Side-chain substitutions in a minibinder directed at Arp2/3 complex subunit 3

A protein surface that mixes aromatic rings with long, positively charged side chains poses two chemical problems at once. A binder has to shield the rings from water while leaving the charges either solvated or paired. The site considered here, on actin-related protein 2/3 complex subunit 3 from a flowering plant (Magnoliopsida), is such a surface. All structures and changes in binding described below are computed predictions, with no measurement to confirm them.

Target sequence: MVYHSSFVDEEGVTKACGCPLLPLKSHIKGPAPVSEQDKTDIVDEAITFFRANVFFTNFDIKSPADKLLIYLTFYINVALKRLEGCRTLAVGTKAIINLGLEDIPVPGETGFPFPGLFSLPQSQDEAELFRNYLKQVREETSGRLLSVAYRANGTPNKWWLAFAKRKFMNVVVL

Starting design, a 74-residue minibinder: EKKIKINNGFFGGTIEFDSASEAVEGYEQFLKKFVEKVKKEDDEDEDKDDSELDEFLKEQKKFVEEFEKELEKQ

Predicted starting complex, target first:
């Protein structure tokens, strides 16, 4: 039993690789539609649900938005692993910036973490659209994650960083 | 006979329960062990600011309440 995304059957939302490109509360450049700052977006859901969902090895998908929730839950786990041992927000921010410089695979490419969960892109344009969306949503997620993983004084929140050793759904990305 | 199944990755598999209340109790016992493990791994002076633990536990209480409601619908 896990939390599921509330963004069921969103009309007018573009899909890439079978994943809805949901609006984001983001000023980061990218293909996501802009969501209002006073509303919940998929990044808020991923962070809010993370410390419950990460304890479960299976995720029963109830809507296409759950695919994005699964991806972001995996991403938060990867990011927390990169923050392991980063004793200050400043050091942690550098680690997350370095993570953001890594290539982002899409379905069908080596290193994509969920073979079979997402559809293969039907064109290079679809592949690049999804890659750019993942880049945008990962960067936004990283910023919000840093704000909960570290206290206002820049010291770590151990009740977030304890999850650095947790594997989500037994998926390991190298 | 209909049993409630929890696949909890912390314990590495599926655990079956006879009722929603037993499933909730099993999850709460797991949380207790998780909190004890995190506290044990950090033996510095940690008891001065437990507001982050309180926030975590508040989140887990909300999840348990929603979890119980969902199980009772089944």
């Amino acid at each position: 039993m896990v939390y599921h995304s509330s963004f069921v059957d969103e009309e007018g939302v573009t899909k890439a690789c079978g994943c809805p490109l949901l609006p984001l509360k983001s000023h980061i450049k990218g293909p996501a539609p802009v969501s209002e700052q006073d509303k919940t977006d998929i990044v808020d859901e991923a962070i809010t649900f993370f410390r419950a969902n990460v304890f479960f090895t299976n995720f029963d998908i109830k809507s296409p938005a759950d695919k994005l929730l699964i991806y972001l839950t995996f991403y938060i786990n990867v990011a927390l692993k990169r923050l392991e041992g980063c004793r200050t927000l400043a050091v942690g921010t550098k680690a997350i910036i370095n993570l953001g410089l890594e290539d982002i695979p899409v379905p069908g490419e080596t290193g994509f973490p969920f073979p079979g969960l997402f559809s293969l892109p039907q064109s290079q344009d679809e592949a690049e659209l999804f890659r750019n969306y993942l880049k945008q949503v990962r960067e936004e997620t990283s910023g919000r994650l840093l704000s909960v993983a570290y206290r206002a004084n820049g010291t770590p929140n151990k009740w977030w960083l304890a999850f650095a050793k947790r594997k989500f759904m037994n998926v390991v990305v190298l | 006979e209909k049993k409630i199944k929890i696949n909890n990755g912390f314990f590495g598999g599926t655990i079956e329960f006879d009722s929603a209340s037993e499933a909730v109790e099993g999850y709460e016992q797991f949380l207790k062990k998780f909190v004890e493990k995190v506290k044990k791994e950090d033996d510095e002076d940690e008891d001065k600011d437990d507001s982050e633990l309180d926030e975590f536990l508040k989140e887990q209480k909300k999840f348990v309440e929603e979890f119980e409601k969902e199980l009772e619908k089944q």

The starting binder uses two helices, a strand and a loop. Helix 1 lies against target Phe55, Phe56, Trp159, Ala162 and Phe163. Helix 2 reaches from target Trp159 to Met1 and Tyr3, forming salt bridges with target Arg151 and Arg51. Strand 1 and the following loop make hydrogen bonds to target Thr57 and Phe55. Each variant is made from the running best and compared with it, and all substitutions are in the binder.

Variant 1, p.Phe67Met in helix 2, is expected to be a stronger binder and becomes the running best. Both side chains rest against target Met1, and binder Asn7 gains a packing contact with target Thr57. Flexible methionine may fit the target's N-terminus more easily than a rigid ring does.

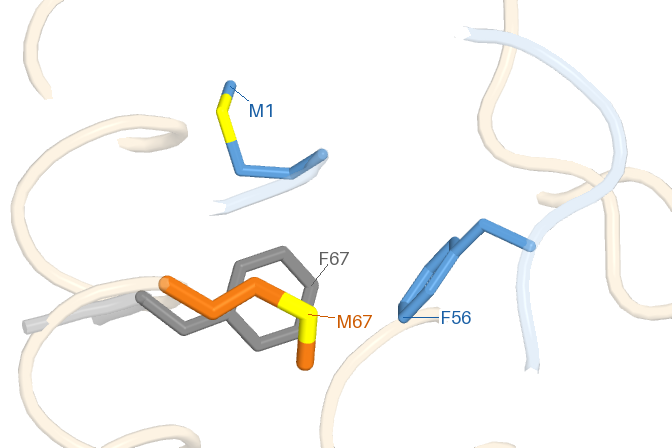
The p.Phe67Met substitution, with the old side chain in gray, the new one in orange, and target Met1 and Phe56 in blue. These views use one predicted model apiece and draw its polar contacts as dashes; the discussion ignores those that don't recur across predictions.

Variant 2 combines p.Lys5Arg in strand 1 with p.Gln60Met in helix 2, and the modelled interaction gets weaker. Binder Lys5 grazes target Phe56 and Thr57, whereas arginine finds no lasting partner. Binder Gln60 hydrogen-bonds to the backbone of target Arg51, while methionine only lies against that residue. The lost bond is a plausible cause, but there are two substitutions and the binder also shifts on the target.

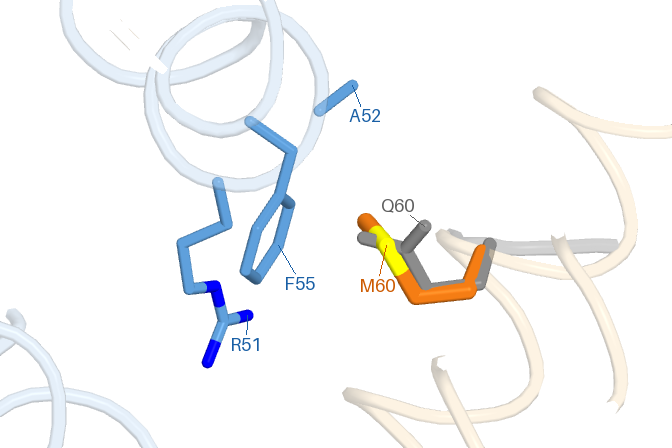
The p.Gln60Met substitution beside target Arg51, Ala52 and Phe55.

Variant 3, with p.Lys2Asn, p.Phe30His and p.Glu52Leu, is less likely to bind, by the model. Loop position 2 has no stable contact in either form, and position 30 in helix 1 still meets target Phe55. In helix 2, leucine keeps the glutamate's contacts with target Arg151 and Asn157 but cannot form its salt bridge to Arg151. The missing charge, the more polar ring at position 30 and an accompanying change in pose could all contribute.

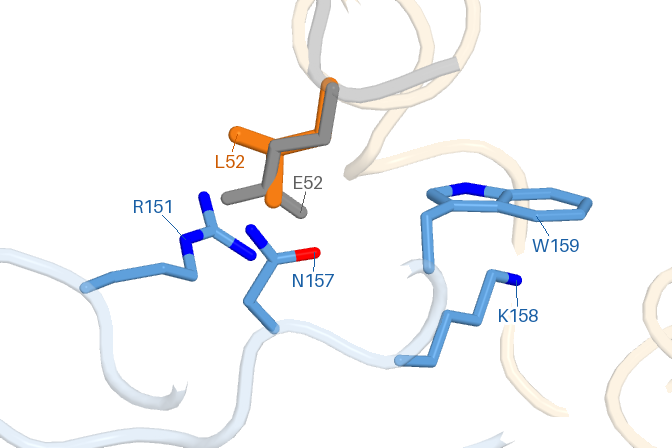
The p.Glu52Leu substitution with target Arg151, Asn157, Lys158 and Trp159.

Variant 4 carries p.Lys2Met, p.Ile4Tyr and p.Leu53Ile and is expected to be a weaker binder. Position 2 remains without a partner, and tyrosine in strand 1 loses the faint contacts of Ile4 with target Met1 and Phe56. In helix 2, Ile53 meets target Trp159 as leucine does. Branching close to the backbone may suit this helical position less well, although that effect is not isolated.

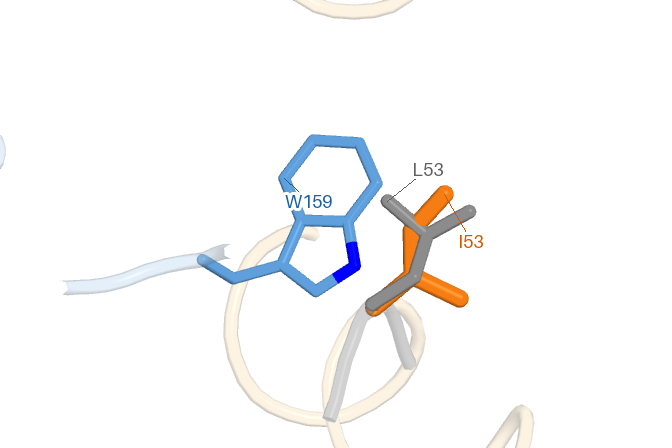
The p.Leu53Ile substitution next to target Trp159.

In variant 5, p.Gln60Met alone weakens the modelled interaction. Methionine touches target Arg51 and Ala52 but gives up the hydrogen bond to the Arg51 backbone. Elsewhere, binder Phe10 gains contact with target Phe55 as binder Phe30 loses it, and binder Glu66 gains a hydrogen bond to target Tyr3. These gains apparently do not make up for the directional bond that the glutamine amide provides.

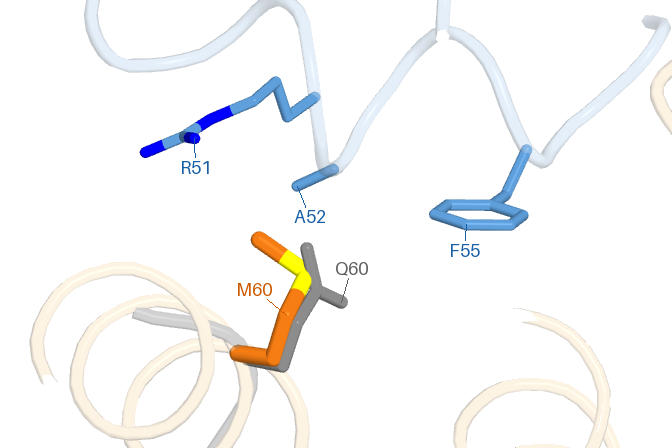
Target Arg51, Ala52 and Phe55 around the p.Gln60Met substitution.

Variant 6, p.Glu52Asp, leaves the modelled interaction essentially unchanged and is not carried forward. Aspartate keeps the salt bridge with target Arg151 and lies against target Asn157 and Trp159. Since it is one methylene shorter than glutamate, the charge seems to matter more here than the exact reach.

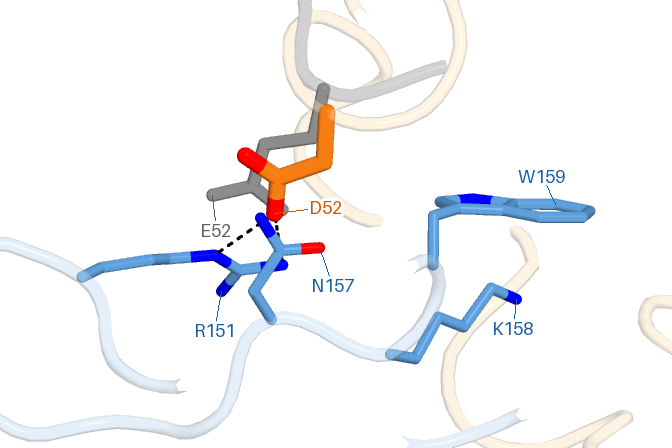
The p.Glu52Asp substitution with target Arg151, Asn157, Lys158 and Trp159.

Variant 7 pairs p.Asn8Asp with p.Met67Lys and is more likely to bind, by the model, so both are carried forward. Loop residue 8 exchanges its contact with target Arg166 for a marginal one with Phe168. Binder Lys67 stays against target Met1 and adds a hydrogen bond to the backbone of target Val2, a dual role that suits a hydrocarbon chain tipped with an amine.

The binder's N-terminal segment also engages more closely. Its Lys3 makes a backbone hydrogen bond to target Asn58, its Lys5 pairs backbone to backbone with target Thr57, and its Ile6 meets target Phe56, although its Asn7 loses packing with Thr57. Neither substitution can be credited separately.

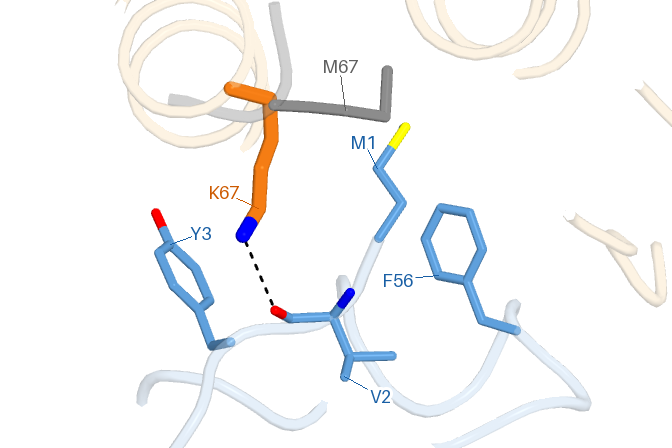
The p.Met67Lys substitution among target Met1, Val2, Tyr3 and Phe56.

Variant 8, p.Leu53Ser, is expected to be a much weaker binder. Serine still contacts target Trp159, but a small polar side chain probably covers the indole poorly. Two hydrogen bonds from binder loops also disappear, one between Asp50 and target Trp159 and one between the backbones of Gly9 and target Lys167. New contacts, including a salt bridge from binder Glu41 to target Lys165, do not compensate.

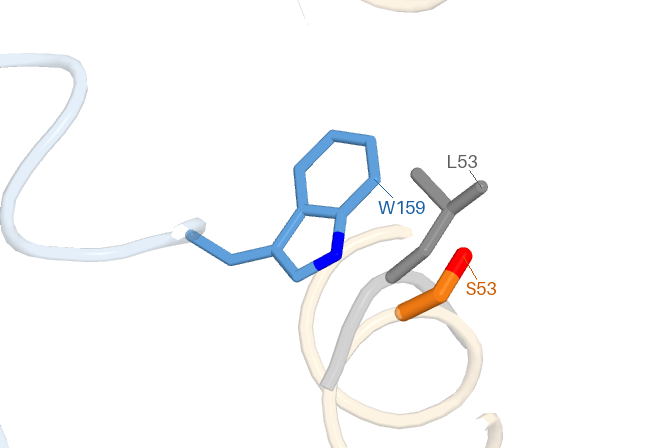
The p.Leu53Ser substitution next to target Trp159.

With p.Lys39His in helix 1, variant 9 is less likely to bind, by the model. Both residues lie against target Trp159, so the local contact does not explain the result. The losses are farther away, where binder Lys3 and Gly9 give up their hydrogen bonds to the target and binder Ala23 leaves target Met1.

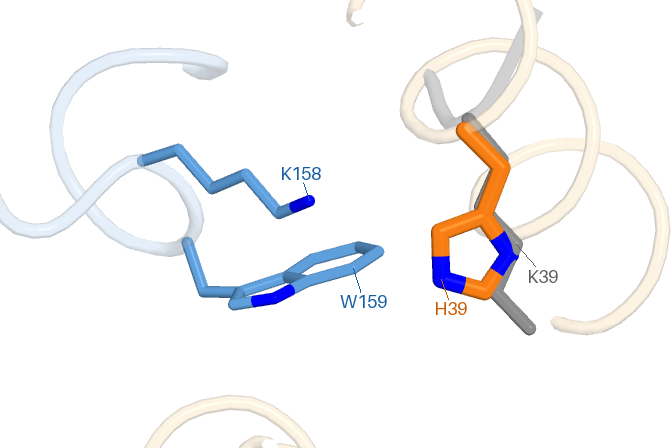
The p.Lys39His substitution beside target Lys158 and Trp159.

Variant 10 introduces p.Leu53Tyr, and the modelled interaction gets much weaker. Tyrosine keeps the contact with target Trp159, but the hydrogen bonds of binder Lys3 and Gly9 are lost, while binder Glu41 again pairs with target Lys165. Because both a smaller and a larger side chain fare badly, position 53 appears to need the size and nonpolar shape of leucine.

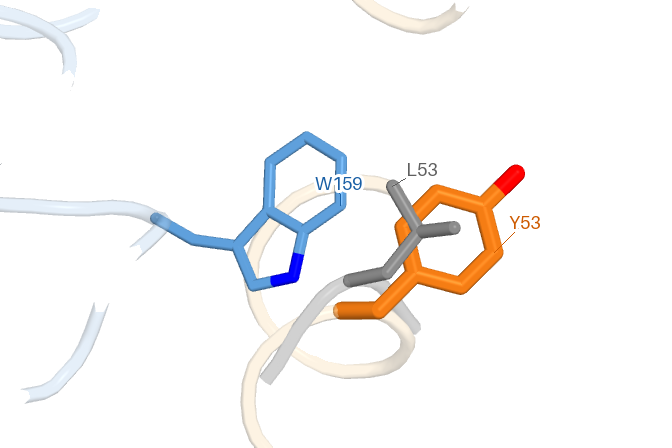
The p.Leu53Tyr substitution next to target Trp159.

Variant 11 places p.Gln60Met in the running best that now carries Asp8 and Lys67, and is far less likely to bind, by the model. Contact with target Arg51 and Ala52 again replaces the hydrogen bond to the Arg51 backbone. Binder Phe10 reaches target Lys165, but the Lys3 and Gly9 bonds disappear and binder Tyr27 leaves target Met1. The glutamine may therefore help to hold distant parts of the interface in register.

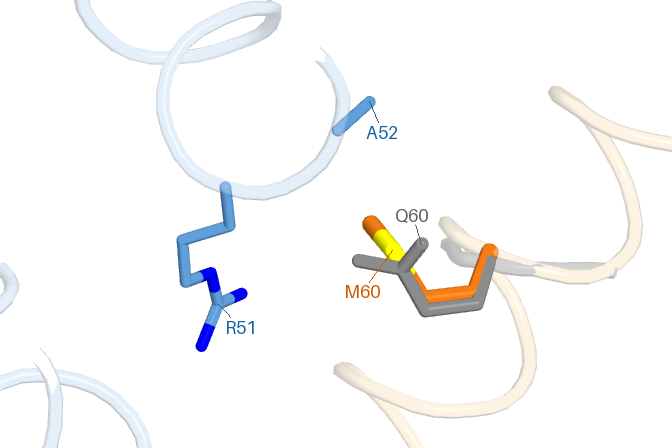
The p.Gln60Met substitution with target Arg51 and Ala52.

Variant 12, with p.Phe30Ile and p.Gln60Met, is expected to be a weaker binder. Isoleucine preserves the contact with target Phe55, which binder Leu31 now shares. Met60 again lacks the bond to target Arg51, and the same distant contacts are lost as in variant 11. The decline is smaller than with methionine alone, perhaps because of the extra packing around Phe55.

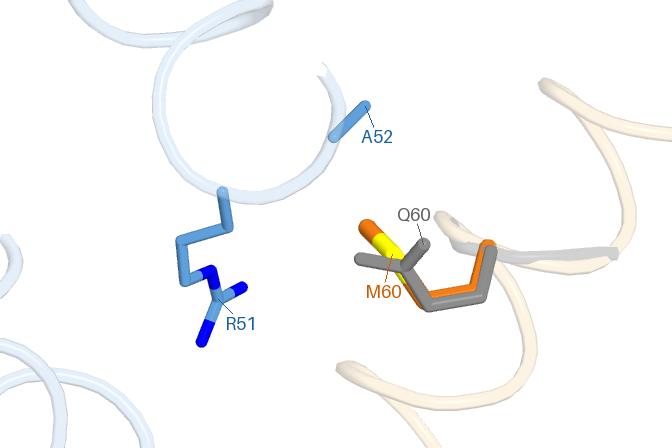
Target Arg51 and Ala52 beside the p.Gln60Met substitution.

In variant 13, p.Glu52Ser makes the modelled interaction much weaker. Glutamate lies against target Arg151, Asn157 and Trp159 and pairs with the arginine, whereas serine scarcely reaches any of them. Binder Ile4 also loses target Met1 and Phe56, among other rearrangements. Set beside the tolerated aspartate, this result suggests that position 52 needs a carboxylate within reach of Arg151.

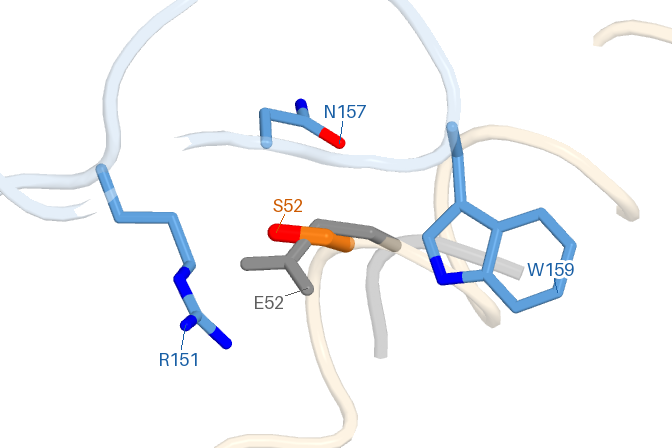
The p.Glu52Ser substitution with target Arg151, Asn157 and Trp159.

Variant 14 applies p.Lys5Arg and p.Gln60Met to the current running best and is less likely to bind, by the model. Arginine retains the main-chain hydrogen bond with target Thr57, which needs no particular side chain, and adds packing against that residue. Met60 again trades its predecessor's hydrogen bond for contact with target Arg51 and Ala52, and binder Gly9, Phe10 and Tyr27 each lose a contact. The arginine may soften the cost of methionine without cancelling it.

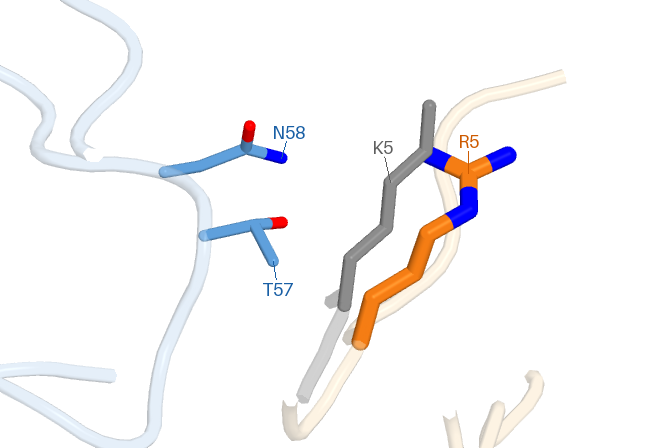
The p.Lys5Arg substitution beside target Thr57 and Asn58.

For variant 15, which joins p.Glu52Asp to p.Gln60Met, the modelled interaction gets weaker. Aspartate holds the salt bridge to target Arg151 and the contact with Asn157, but not the one with Trp159. Methionine once more forfeits the bond to target Arg51. Given how each substitution behaves alone, methionine is the likelier cause.

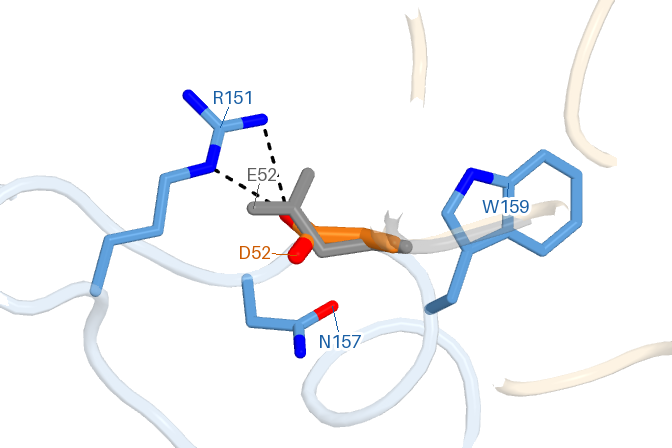
The p.Glu52Asp substitution with target Arg151, Asn157 and Trp159.

Variant 16 carries p.Val24Asn, p.Glu52Arg and p.Phe56Leu and is expected to be a far weaker binder. It cannot be placed reliably on the target, so its contacts are unknown. In the running best, Val24 in helix 1 touches target Met1, Glu52 pairs with target Arg151, and binder Phe56 in helix 2 sits against target Arg51, Trp159 and Phe163. Charge repulsion at position 52 and the loss of a broad ring at position 56 are reasonable but unseparated explanations.

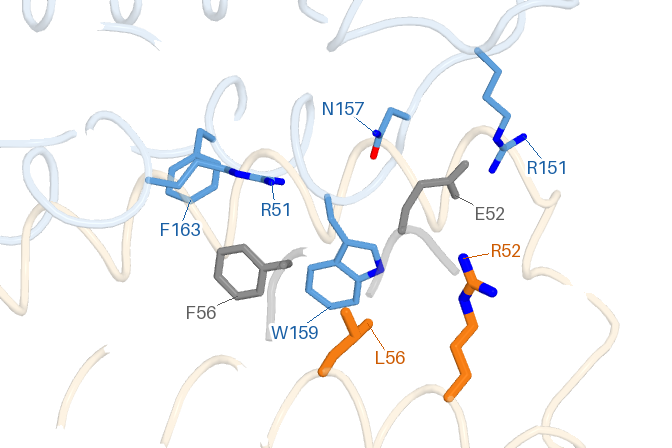
The p.Glu52Arg and p.Phe56Leu substitutions, laid onto the earlier design's pose, with target Arg51, Arg151, Asn157, Trp159 and Phe163.

Variant 17 carries p.Phe11Glu, p.Val24Ala and p.Asp42Asn and is expected to be a stronger binder, so all three are kept. Loop position 11 has no lasting target contact before or after. In helix 1, alanine only brushes target Met1, and asparagine gives up the salt bridge from Asp42 to target Lys158. That lysine instead pairs with binder loop residues Glu44 and Asp50. Binder Leu31 gains contact with target Phe55, while binder Ile4 and Tyr27 leave Met1. The reorganized charge pairs may account for the gain, but it cannot be assigned to one substitution.

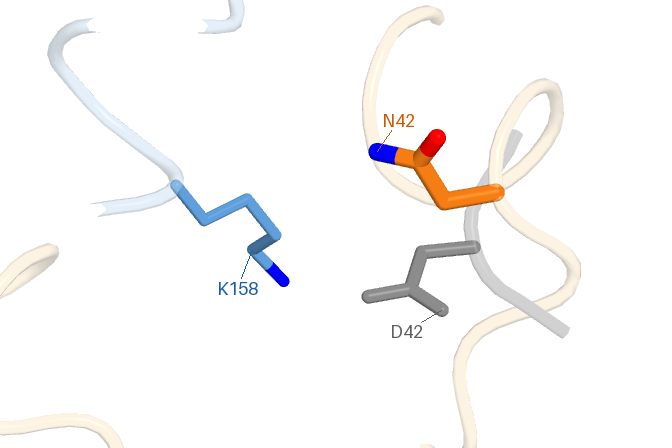
The p.Asp42Asn substitution next to target Lys158.

Variant 17 is the best design overall. It differs from the start by p.Asn8Asp, p.Phe11Glu, p.Val24Ala, p.Asp42Asn and p.Phe67Lys. It is expected to be a much stronger binder than the starting design, and its interface is predicted with confidence.

Final design: EKKIKINDGFEGGTIEFDSASEAAEGYEQFLKKFVEKVKKENDEDEDKDDSELDEFLKEQKKFVEEKEKELEKQ

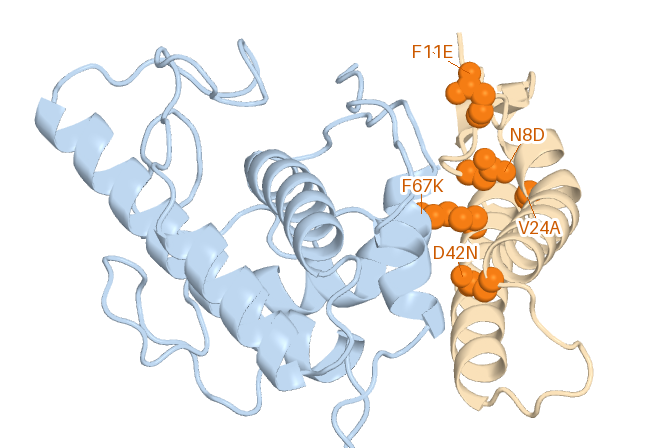
The whole final complex, with the target in pale blue, the binder in pale orange and the side chains that differ from the start as orange spheres.

The predictions favor a binder that covers this target's aromatic residues with nonpolar side chains. Binder Ile4, Ile6, Tyr27, Phe30, Leu31, Phe34 and Phe63 surround target Phe55 and Phe56, while binder Val35, Val38, Lys39, Leu53 and Phe56 cover the patch formed by target Trp159 and Phe163. Around this core, acidic binder residues meet the target's positive charges: Glu52 with Arg151, Glu59 with Arg51, Glu41 with Arg166, and Glu44 and Asp50 with Lys158. Main-chain hydrogen bonds from binder positions 5, 7 and 9 secure the edge. Many of these roles rest on the modelled structure alone.

The clearest predicted preferences are for a carboxylate at binder position 52, leucine at 53 and a hydrogen-bonding glutamine at 60. Lysine is preferred to histidine at 39, and lysine at 67 suits the target's N-terminus, although that evidence comes from a paired substitution. The changes to avoid are removing the negative charge at 52, putting a small polar or bulky aromatic residue at 53, and exchanging the hydrogen bond at 60 for hydrophobic contact.